Q: What is the target, and where is the binder meant to sit?

A: It is an ECF-subfamily RNA polymerase sigma-70 factor from Marinilabiliales, or possibly one domain of it. The site spans several helices and a short loop.

Q: Here is the target sequence: MDLKRTIKLCLKRDEQAFKKLYNHYISAFWGITRRYTASPEETDDIVQEAFIKIFNNLNQLRDIEHFEAWAKRIIINTALHAISNKNNSNIDINDYKPELPEEDEPRSLTAMDNMGISELIGLMDHLPAGYKTILNLYAVEEFSHKEIGKMLNIKEATSRSQYFKAKKAFQKILVEHNLKSHEQYAV

And here is the starting design, a 68-residue minibinder with two helices: SAKEEYEKQKLELDQKLEFARSQLEFAKKILPKVLSKRASEKLVKRAEKAYEDVAKEKVEAFKAFASQ

In silico complex, binder last:
């Protein structure tokens, strides 16, 4: 896809150009958004909202070559606003206590071979929402703690301390999951 | 039509590739911060293979279509 031409046609309200832009980016935007949400269903809703915002604000893009970085910022801010509206803005260290639903035996035996990155990503959902958010913003998106402070309306020092706590909480969840998986796999 | 079947297959493979890319990014950027070097490298290699397998599948789908 010729991104520059497609964006120029979108600015002229060309319907086929909008479809082309949407179809090209919808999967990538979904993947980014999923890192911040608790479920695929929540991700679907946020992605639709974010794409509408991208479309409606496309005329604010100063340099078409920066479209992907510009759009990513809108996606992340849309996800952060959705998270803030759902829950308290406070980050609570006591919320990381993992509790997994009770499962039937046959799935546990095959899960060891199917336990890949997708299930480990899913374990992030056992973190307090604030911890999951800070891990992604700092480690994956590579925002500075100063930038995260502005995005979350918290002090830079708070972002730094919450990142450290989030890492520790996730380490505990991974160790506990690995121990359970190792016990089930002992054949 | 062959073109319509390919375009549907391409869309599905593009989505699969982006999912594999997201998993690889997670493995490279988060797991080394929270797991041992050995454990994180093992999972990174697994994620890399999954991504490469989807990329190869996309190439093969295009080759099959282009040879028609």
């Amino acid at each position: 896809m010729d991104l520059k031409r497609t964006i120029k046609l979108c600015l002229k309200r060309d319907e086929q150009a909008f479809k082309k832009l949407y179809n090209h980016y919808i999967s990538a935007f979904w993947g980014i958004t999923r890192r911040y949400t608790a479920s695929p269903e929540e991700t679907d809703d946020i992605v639709q909202e974010a794409f509408i915002k991208i479309f409606n604000n496309l005329n604010q893009l100063r340099d078409i070559e920066h479209f992907e970085a510009w759009a990513k910022r809108i996606i992340i801010n849309t996800a952060l606003h959705a998270i803030s509206n759902k829950n308290n803005s406070n980050i609570d260290i006591n919320d990381y206590k993992p509790e997994l639903p009770e499962e039937d035996e046959p799935r546990s035996l095959t899960a060891m071979d199917n336990m890949g990155i997708s299930e480990l990503i899913g374990l992030m959902d056992h973190l307090p929402a604030g911890y999951k958010t800070i891990l992604n913003l700092y480690a994956v998106e590579e925002f500075s703690h100063k930038e995260i402070g502005k995005m979350l309306n918290i002090k830079e020092a708070t972002s730094r301390s919450q990142y450290f706590k989030a890492k520790k909480a996730f380490q505990k969840i991974l160790v506990e999951h690995n121990l359970k998986s190792h016990e089930q796999y002992a054949v | 039509s062959a073109k319509e079947e390919y375009e549907k297959q391409k869309l599905e493979l593009d989505q699969k590739l982006e999912f594999a890319r997201s998993q690889l990014e997670f493995a490279k950027k988060i797991l080394p911060k929270v797991l041992s070097k050995r454990a994180s490298e093992k999972l990174v290699k697994r994620a890399e293979k999954a991504y490469e397998d989807v990329a190869k599948e996309k190439v093969e789908a295009f080759k099959a279509f282009a040879s028609q």

How are mutations in the binder judged?

A: Structures and outcomes alike are computed, not measured, with each effect resting on how a model rates the predicted interface. Each design is built from, and compared with, the best design so far.

Q: Binder Ala47, in helix 2, touches target Ile117. How would you characterise the impact of alanine 47 to phenylalanine on the bound state?

A: The predicted bound state is greatly stabilised, and the mutation is kept. The ring covers target Gly116 as well as Ile117, probably filling space that alanine leaves empty. Helix 1 also gains contacts with target Asn23 and His24, though it loses a salt bridge to Arg35.

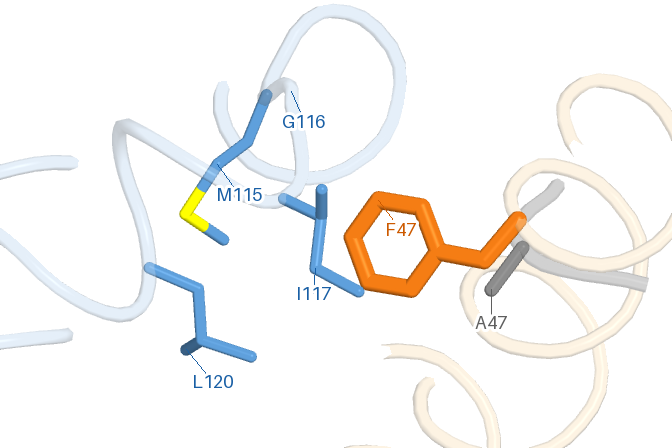
Alanine 47 to phenylalanine, with the old side chain gray, the new one orange, and target Met115, Gly116, Ile117 and Leu120 blue. Only one of the repeated predictions is pictured each time, with dashes for its possible hydrogen bonds; the text follows the consensus of the predictions, so the two can differ.

Q: Binder Ser22, in helix 1, hydrogen-bonds to the backbone of target Ala28. What's serine 22 to leucine likely to do to binding?

A: Likely nothing, by the prediction, so serine stays. Leucine rests against target Ala28 and Ile32, and that packing may just offset the lost hydrogen bond.

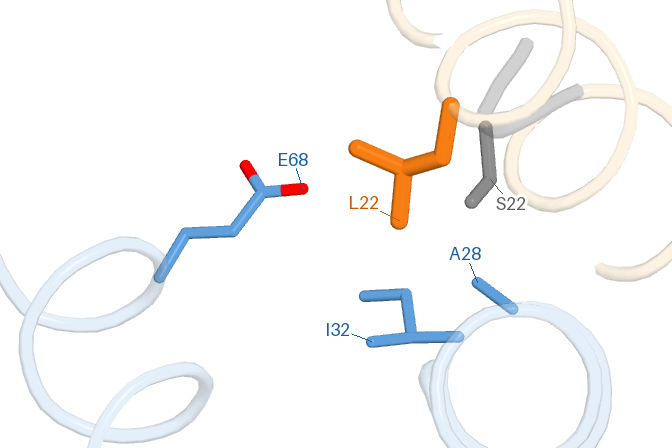
Serine 22 to leucine, with target Ala28, Ile32 and Glu68.

Q: Binder Lys29, in helix 1, touches target Val140 and forms a salt bridge with Glu142. How does lysine 29 to asparagine alter recognition of the target?

A: Predicted recognition worsens. Asparagine hydrogen-bonds to the Val140 backbone and binder Lys33 takes up the salt bridge, but these apparently do not make up for the longer, charged side chain.

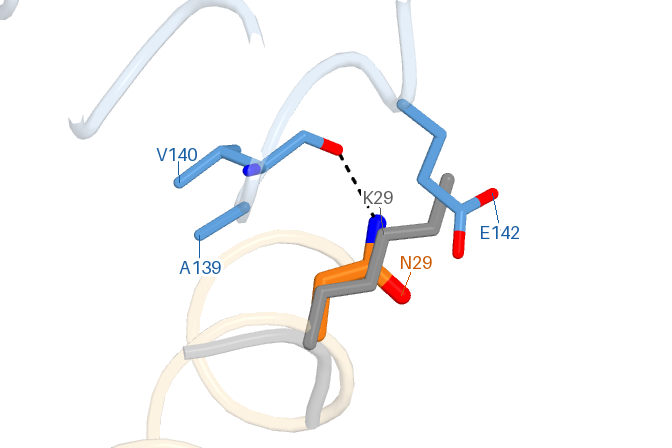
Lysine 29 to asparagine, with target Ala139, Val140 and Glu142.

Q: Binder Leu43, in helix 2, lies against target Met112. In which direction does leucine 43 to aspartate push binding?

A: Steeply downward, in the model. The binder shifts, aspartate hydrogen-bonds to target Tyr185, and binder Lys42 and Arg46 lose their bonds to target Asp113. A carboxylate probably suits neither the nonpolar methionine nor its acidic neighbour.

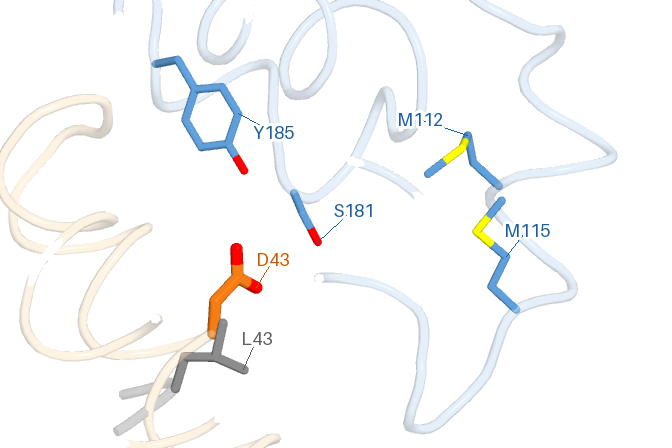
Leucine 43 to aspartate, with target Met112, Met115 and Tyr185.

Q: Along helix 1, binder Leu11 touches target Asn23, Leu31 touches target Leu120, and Val34 meets target Phe170, Gln171 and Leu174. How do leucine 11 to tyrosine, leucine 31 to asparagine and valine 34 to leucine affect the bound state?

A: It is predicted to be severely destabilised. The binder cannot be placed reliably, so there are no new contacts to interpret. Losing nonpolar packing at position 31 may contribute, but no mutation is isolated.

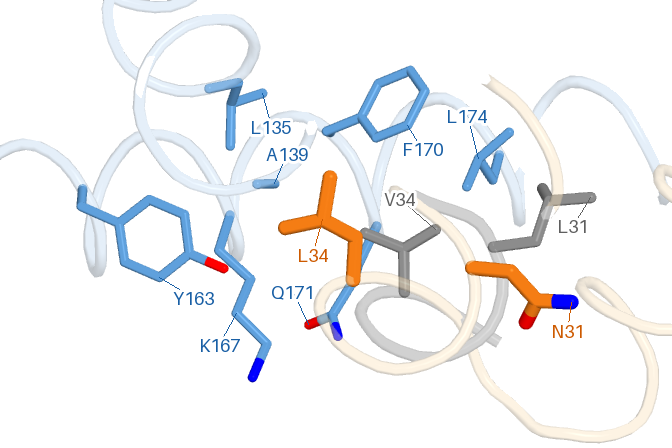
Valine 34 to leucine and leucine 31 to asparagine, with target Phe170, Gln171 and Leu174.

Q: Also in helix 1, binder Phe19 lies on target Ser27 and Gly31, and Ile30 on target Met124, Leu135, Val140 and Phe170. What are phenylalanine 19 to tyrosine and isoleucine 30 to leucine likely to do to binding?

A: They are predicted to enhance it, and both carry forward. Tyrosine keeps the same partners, while leucine trades target Phe170 for Leu120. Binder Lys33 gains links to target Glu142 and Lys167. Leucine's shape may fit this hydrophobic patch better, though either mutation could be responsible.

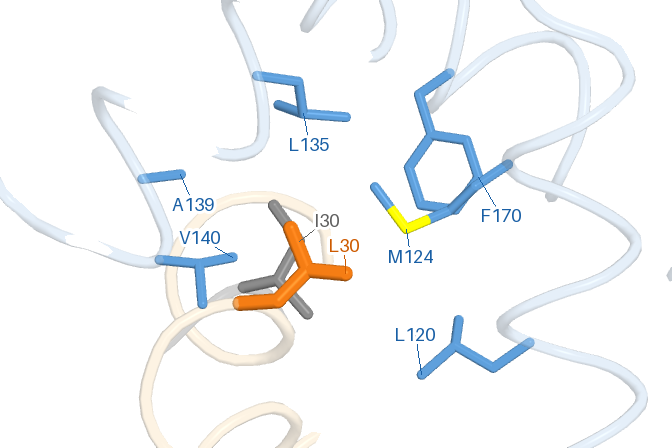
Isoleucine 30 to leucine, with target Leu120, Met124, Leu135 and Val140.

Q: Binder Val34 now touches target Phe170 and Leu174, while Ala50, in helix 2, has no lasting partner. How do valine 34 to isoleucine and alanine 50 to glutamate alter recognition?

A: Modelled recognition is essentially unchanged, so neither is kept. Isoleucine retains Phe170 and makes a backbone hydrogen bond to target Gln171, while glutamate only grazes target Met115 to Ile117. Binder Leu30 loses some packing, perhaps cancelling any gain.

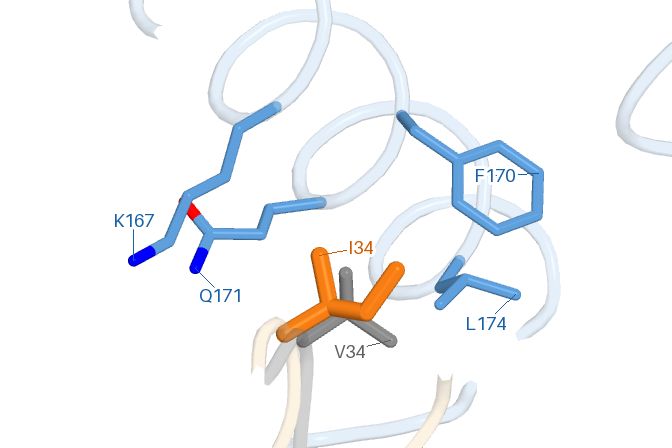
Valine 34 to isoleucine, with target Phe170, Gln171 and Leu174.

Q: Binder Tyr19 covers target Ser27 and Gly31, and Leu31 meets target Leu120. Which way do tyrosine 19 to arginine and leucine 31 to glutamate push binding?

A: Far downward, by the prediction. Arginine hydrogen-bonds to the Ser27 backbone but leaves Gly31, glutamate finds no stable partner, and the binder moves. Both spots plausibly prefer uncharged packing.

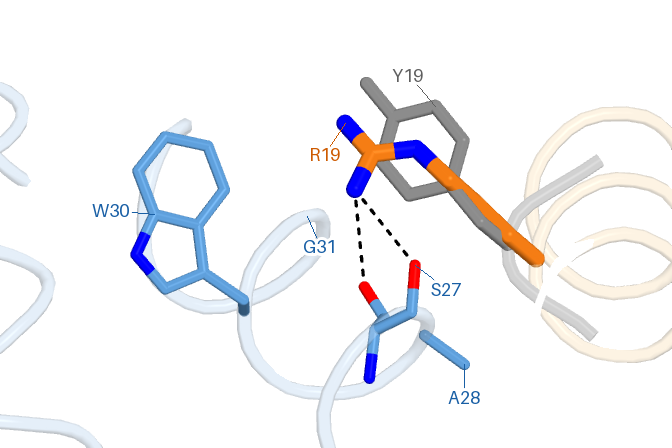
Tyrosine 19 to arginine, with target Ser27, Ala28 and Gly31.

Q: Binder Leu43 touches target Met112 and Met115, and Phe47 covers target Met115 to Ile117. What is the impact of leucine 43 to aspartate with phenylalanine 47 to lysine?

A: The modelled bound state is greatly destabilised, and no trustworthy arrangement emerges. The aspartate is already damaging alone in an earlier design, so lysine's share is unclear.

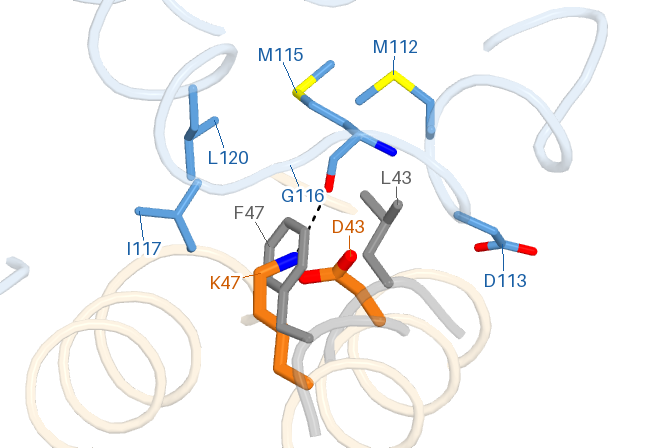
Phenylalanine 47 to lysine and leucine 43 to aspartate, with target Met112, Met115 and Ile117.

Q: Binder Arg46, a neighbour of Phe47 along that stretch, hydrogen-bonds to the backbone of target Asp113 and touches Asn114. What should arginine 46 to histidine and phenylalanine 47 to aspartate do to binding?

A: They are expected to diminish it. Histidine merely brushes the target, and aspartate keeps only target Ile117. The shorter side chains probably leave the loop poorly covered.

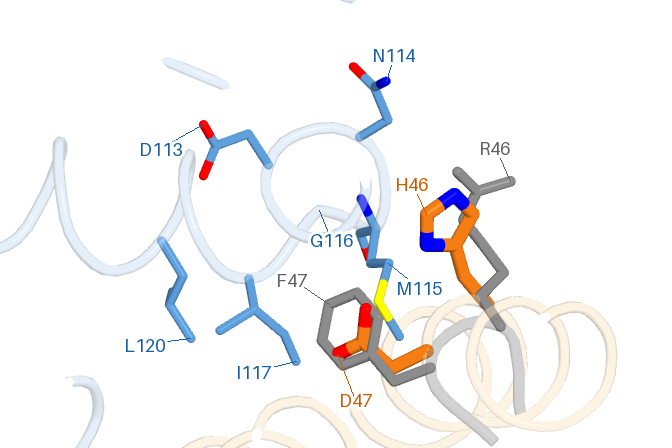
Phenylalanine 47 to aspartate and arginine 46 to histidine, with target Asp113 to Ile117.

Q: Binder Ala39, in helix 2, skims target Leu109. How does alanine 39 to leucine alter recognition?

A: Predicted recognition is about the same, and alanine stays. Leucine makes equally faint contact, suggesting that this position is peripheral.

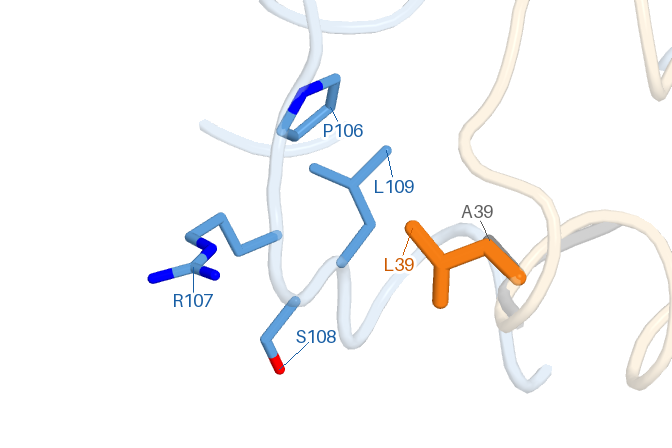
Alanine 39 to leucine, with target Pro106 to Leu109.

Q: In the best design so far, binder Ser22 rests on target Ala28. In which direction does serine 22 to leucine push binding here?

A: Nowhere; predicted binding stays roughly put, and serine remains. Leucine also reaches target Phe29 and Glu68, but binder Glu18 and Glu25 now lie near Glu68, and repulsion may offset the packing.

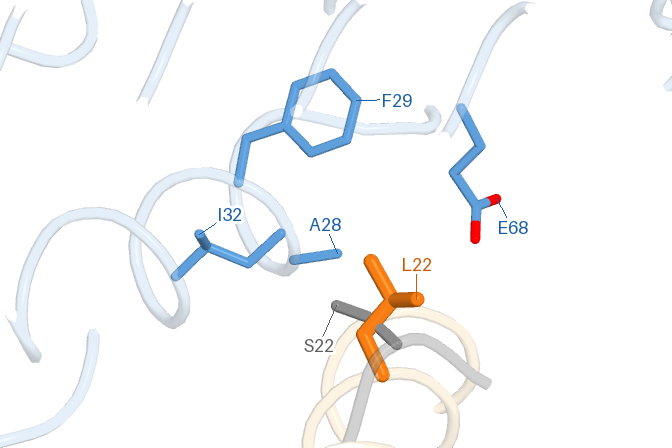
Serine 22 to leucine, with target Ala28, Phe29 and Glu68.

Q: Binder Phe26, in helix 1, nestles among target Arg35, Ile117, Leu120, Ile121, Met124 and Val140. Binder Val34 meets target Phe170 and Leu174, and Ser67, in helix 2, has no regular contact. How do phenylalanine 26 to tryptophan, valine 34 to isoleucine and serine 67 to arginine affect the bound state?

A: The computed bound state is practically unaltered, so none is kept. Tryptophan hydrogen-bonds to target Asn136, isoleucine reaches target Lys167 and Gln171, and arginine stays free. Binder Leu30 loses target Leu120 and Met124, possibly balancing the gains.

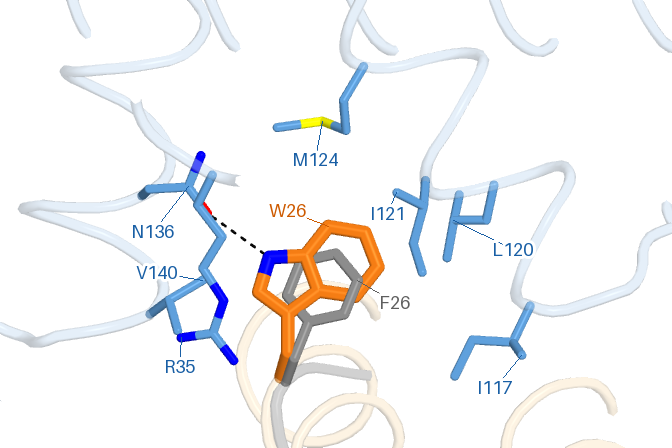
Phenylalanine 26 to tryptophan, with target Arg35, Ile121, Met124 and Asn136.

Q: Binder Gln15, in helix 1, hydrogen-bonds to the backbone of target Asn23, while Phe26 and Leu30 share target Leu120, Met124 and Val140. What are glutamine 15 to glutamate, phenylalanine 26 to asparagine and leucine 30 to valine likely to do?

A: Sharply diminish predicted binding. The binder shifts and glutamate loses Asn23. Asparagine touches only target Ile117, and valine meets target Ile121, Ala139 and Val140. Shrinking the central hydrophobic side chains is a plausible cause, though not separable from the lost hydrogen bond.

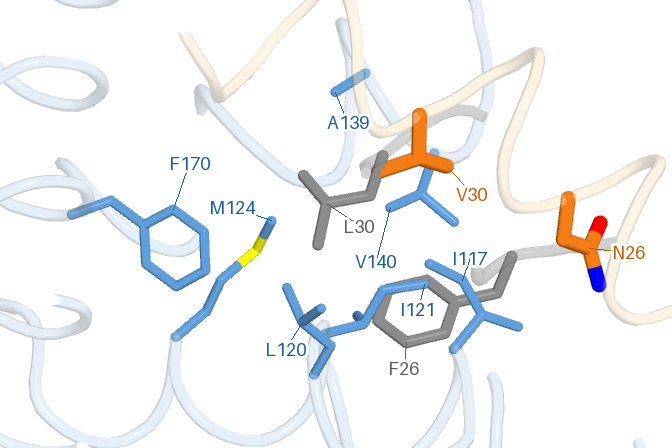
Leucine 30 to valine and phenylalanine 26 to asparagine, with target Ile117, Ile121 and Val140.

Q: Binder Leu11 touches target Asn23, Lys29 pairs with target Glu142, and Arg46 holds target Asp113 and Asn114. How do leucine 11 to methionine, lysine 29 to aspartate and arginine 46 to glycine alter recognition?

A: Recognition worsens in the model. Methionine keeps Asn23, but aspartate sets a negative charge beside Glu142, and glycine loses arginine's contacts. Repulsion and lost anchoring may both matter, and glycine also tends to weaken helices.

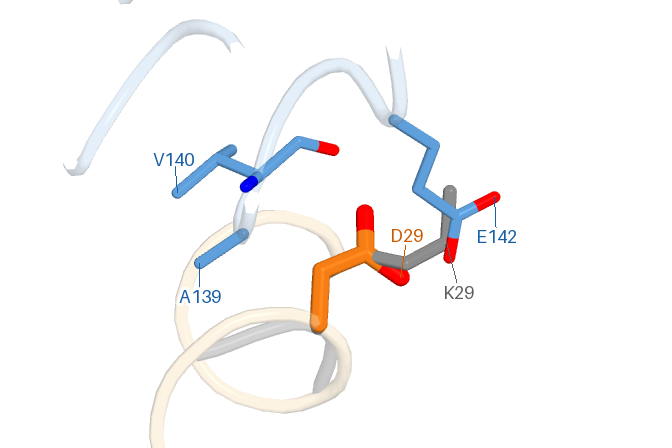
Lysine 29 to aspartate, with target Ala139, Val140 and Glu142.

Q: Binder Gln15 bonds to target Asn23, Arg21 in the same helix forms a salt bridge with target Glu68, and Leu30 touches target Leu120, Met124, Leu135 and Val140. Which way do glutamine 15 to methionine, arginine 21 to alanine and leucine 30 to methionine push binding?

A: Downward, as predicted. Binder Met15 still touches Asn23 but hydrogen-bonds instead, through its backbone, to target Ser27. Binder Met30 trades Leu120 and Met124 for target Ala139. Salt bridges from binder positions 21 and 33 disappear, which may explain part of the decline.

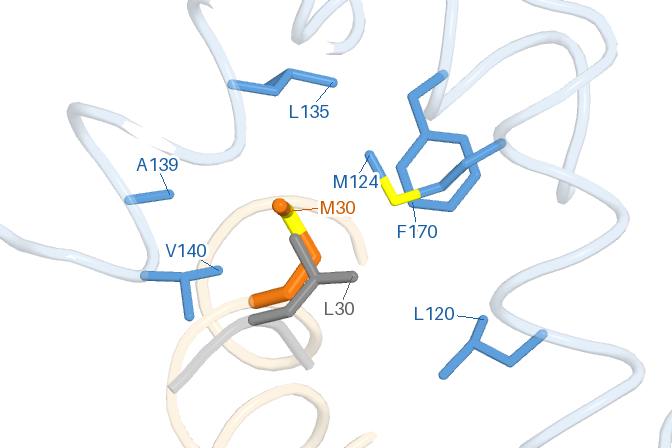
Leucine 30 to methionine, with target Leu135, Ala139 and Val140.

Q: Binder Ser22 touches target Ala28, Phe26 occupies the patch around target Ile121 and Met124, and Ala50 lacks a partner. How would you characterise the impact of serine 22 to leucine, phenylalanine 26 to tryptophan and alanine 50 to glutamate?

A: The predicted bound state is stabilised, and all three are kept. Leucine lies against target Ala28, Phe29 and Ile32, tryptophan hydrogen-bonds to target Asn136, and glutamate to the backbone of target Ile117. Each appears in an earlier design without benefit, so small gains may add up or depend on one another.

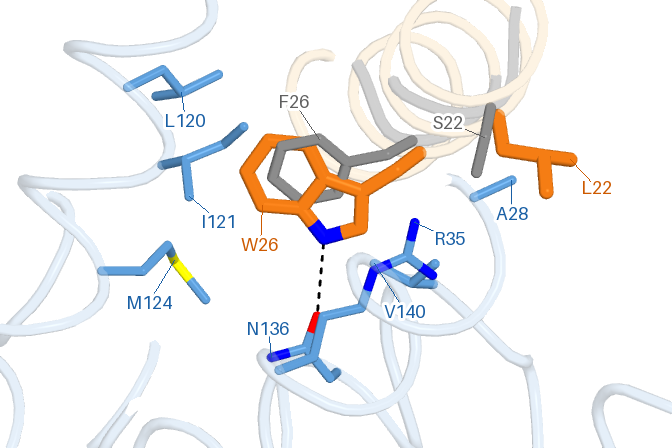
Phenylalanine 26 to tryptophan and serine 22 to leucine, with target Ala28, Ile121 and Asn136.

Q: Binder Arg21 pairs with target Glu68, Trp26 bonds to target Asn136, and Phe47 covers target Gly116, Ile117 and Leu120. What are arginine 21 to glutamate, tryptophan 26 to leucine and phenylalanine 47 to tyrosine likely to do to binding?

A: They are predicted to diminish it greatly. Glutamate loses the salt bridge, leucine keeps the packing partners but not the hydrogen bond, and tyrosine bonds to the backbone of target Ser118. The binder shifts and loses target Asn23 and His24, perhaps because several anchors change at once.

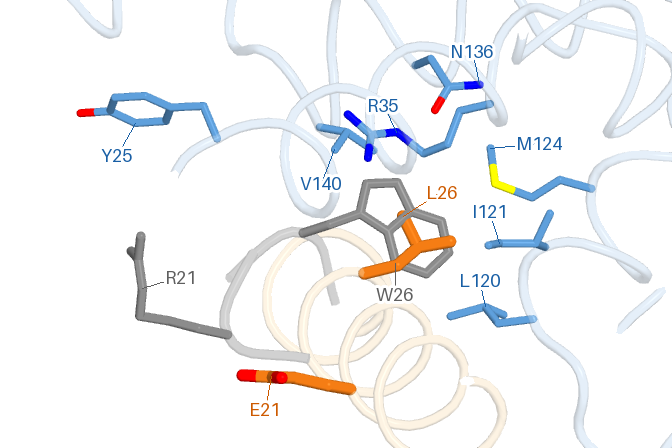
Tryptophan 26 to leucine and arginine 21 to glutamate, with target Arg35, Met124 and Asn136.

Q: Which design is best overall?

A: The one combining phenylalanine 19 to tyrosine, serine 22 to leucine, phenylalanine 26 to tryptophan, isoleucine 30 to leucine, alanine 47 to phenylalanine and alanine 50 to glutamate. Its predicted binding is far better than the starting design's, and its interface is confidently modelled.

Its sequence is: SAKEEYEKQKLELDQKLEYARLQLEWAKKLLPKVLSKRASEKLVKRFEKEYEDVAKEKVEAFKAFASQ

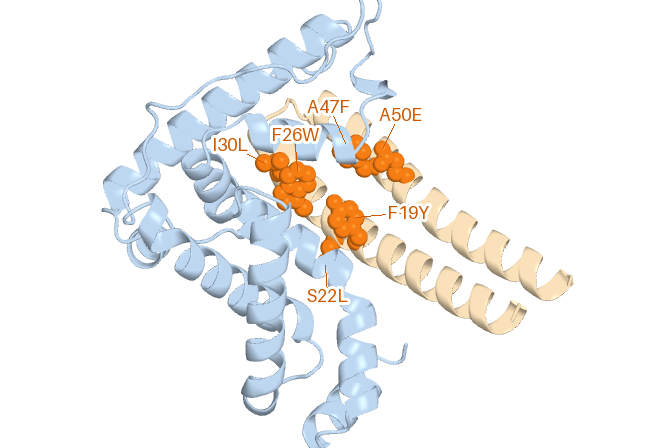
The whole final complex, with the target pale blue, the binder pale orange and side chains that differ from the start as orange spheres.

Q: What does this target want from a binder?

A: On helix 2, the predictions favor hydrophobic Leu43 and Phe47 against the target stretch from Met112 to Leu120, with Arg46 reaching the backbone of target Asp113. Phenylalanine at 47 is the only gain traced to a single mutation.

On helix 1, they favor a large aromatic at 26 and leucine at 30 in the patch around target Met124 and Val140, flanked by uncharged packing at 19, 31 and 34. Positive side chains suit 21 and 29, near target Glu68 and Glu142. Binder Leu22, Trp26 and Glu50 show a benefit only as a set.

The predictions disfavor aspartate at 43 and asparagine at 29. Less certainly, since the evidence comes from combined mutations, they disfavor charges at 19, 31 or 47, smaller side chains at 26, aspartate at 29, and losing arginine at 21 or 46.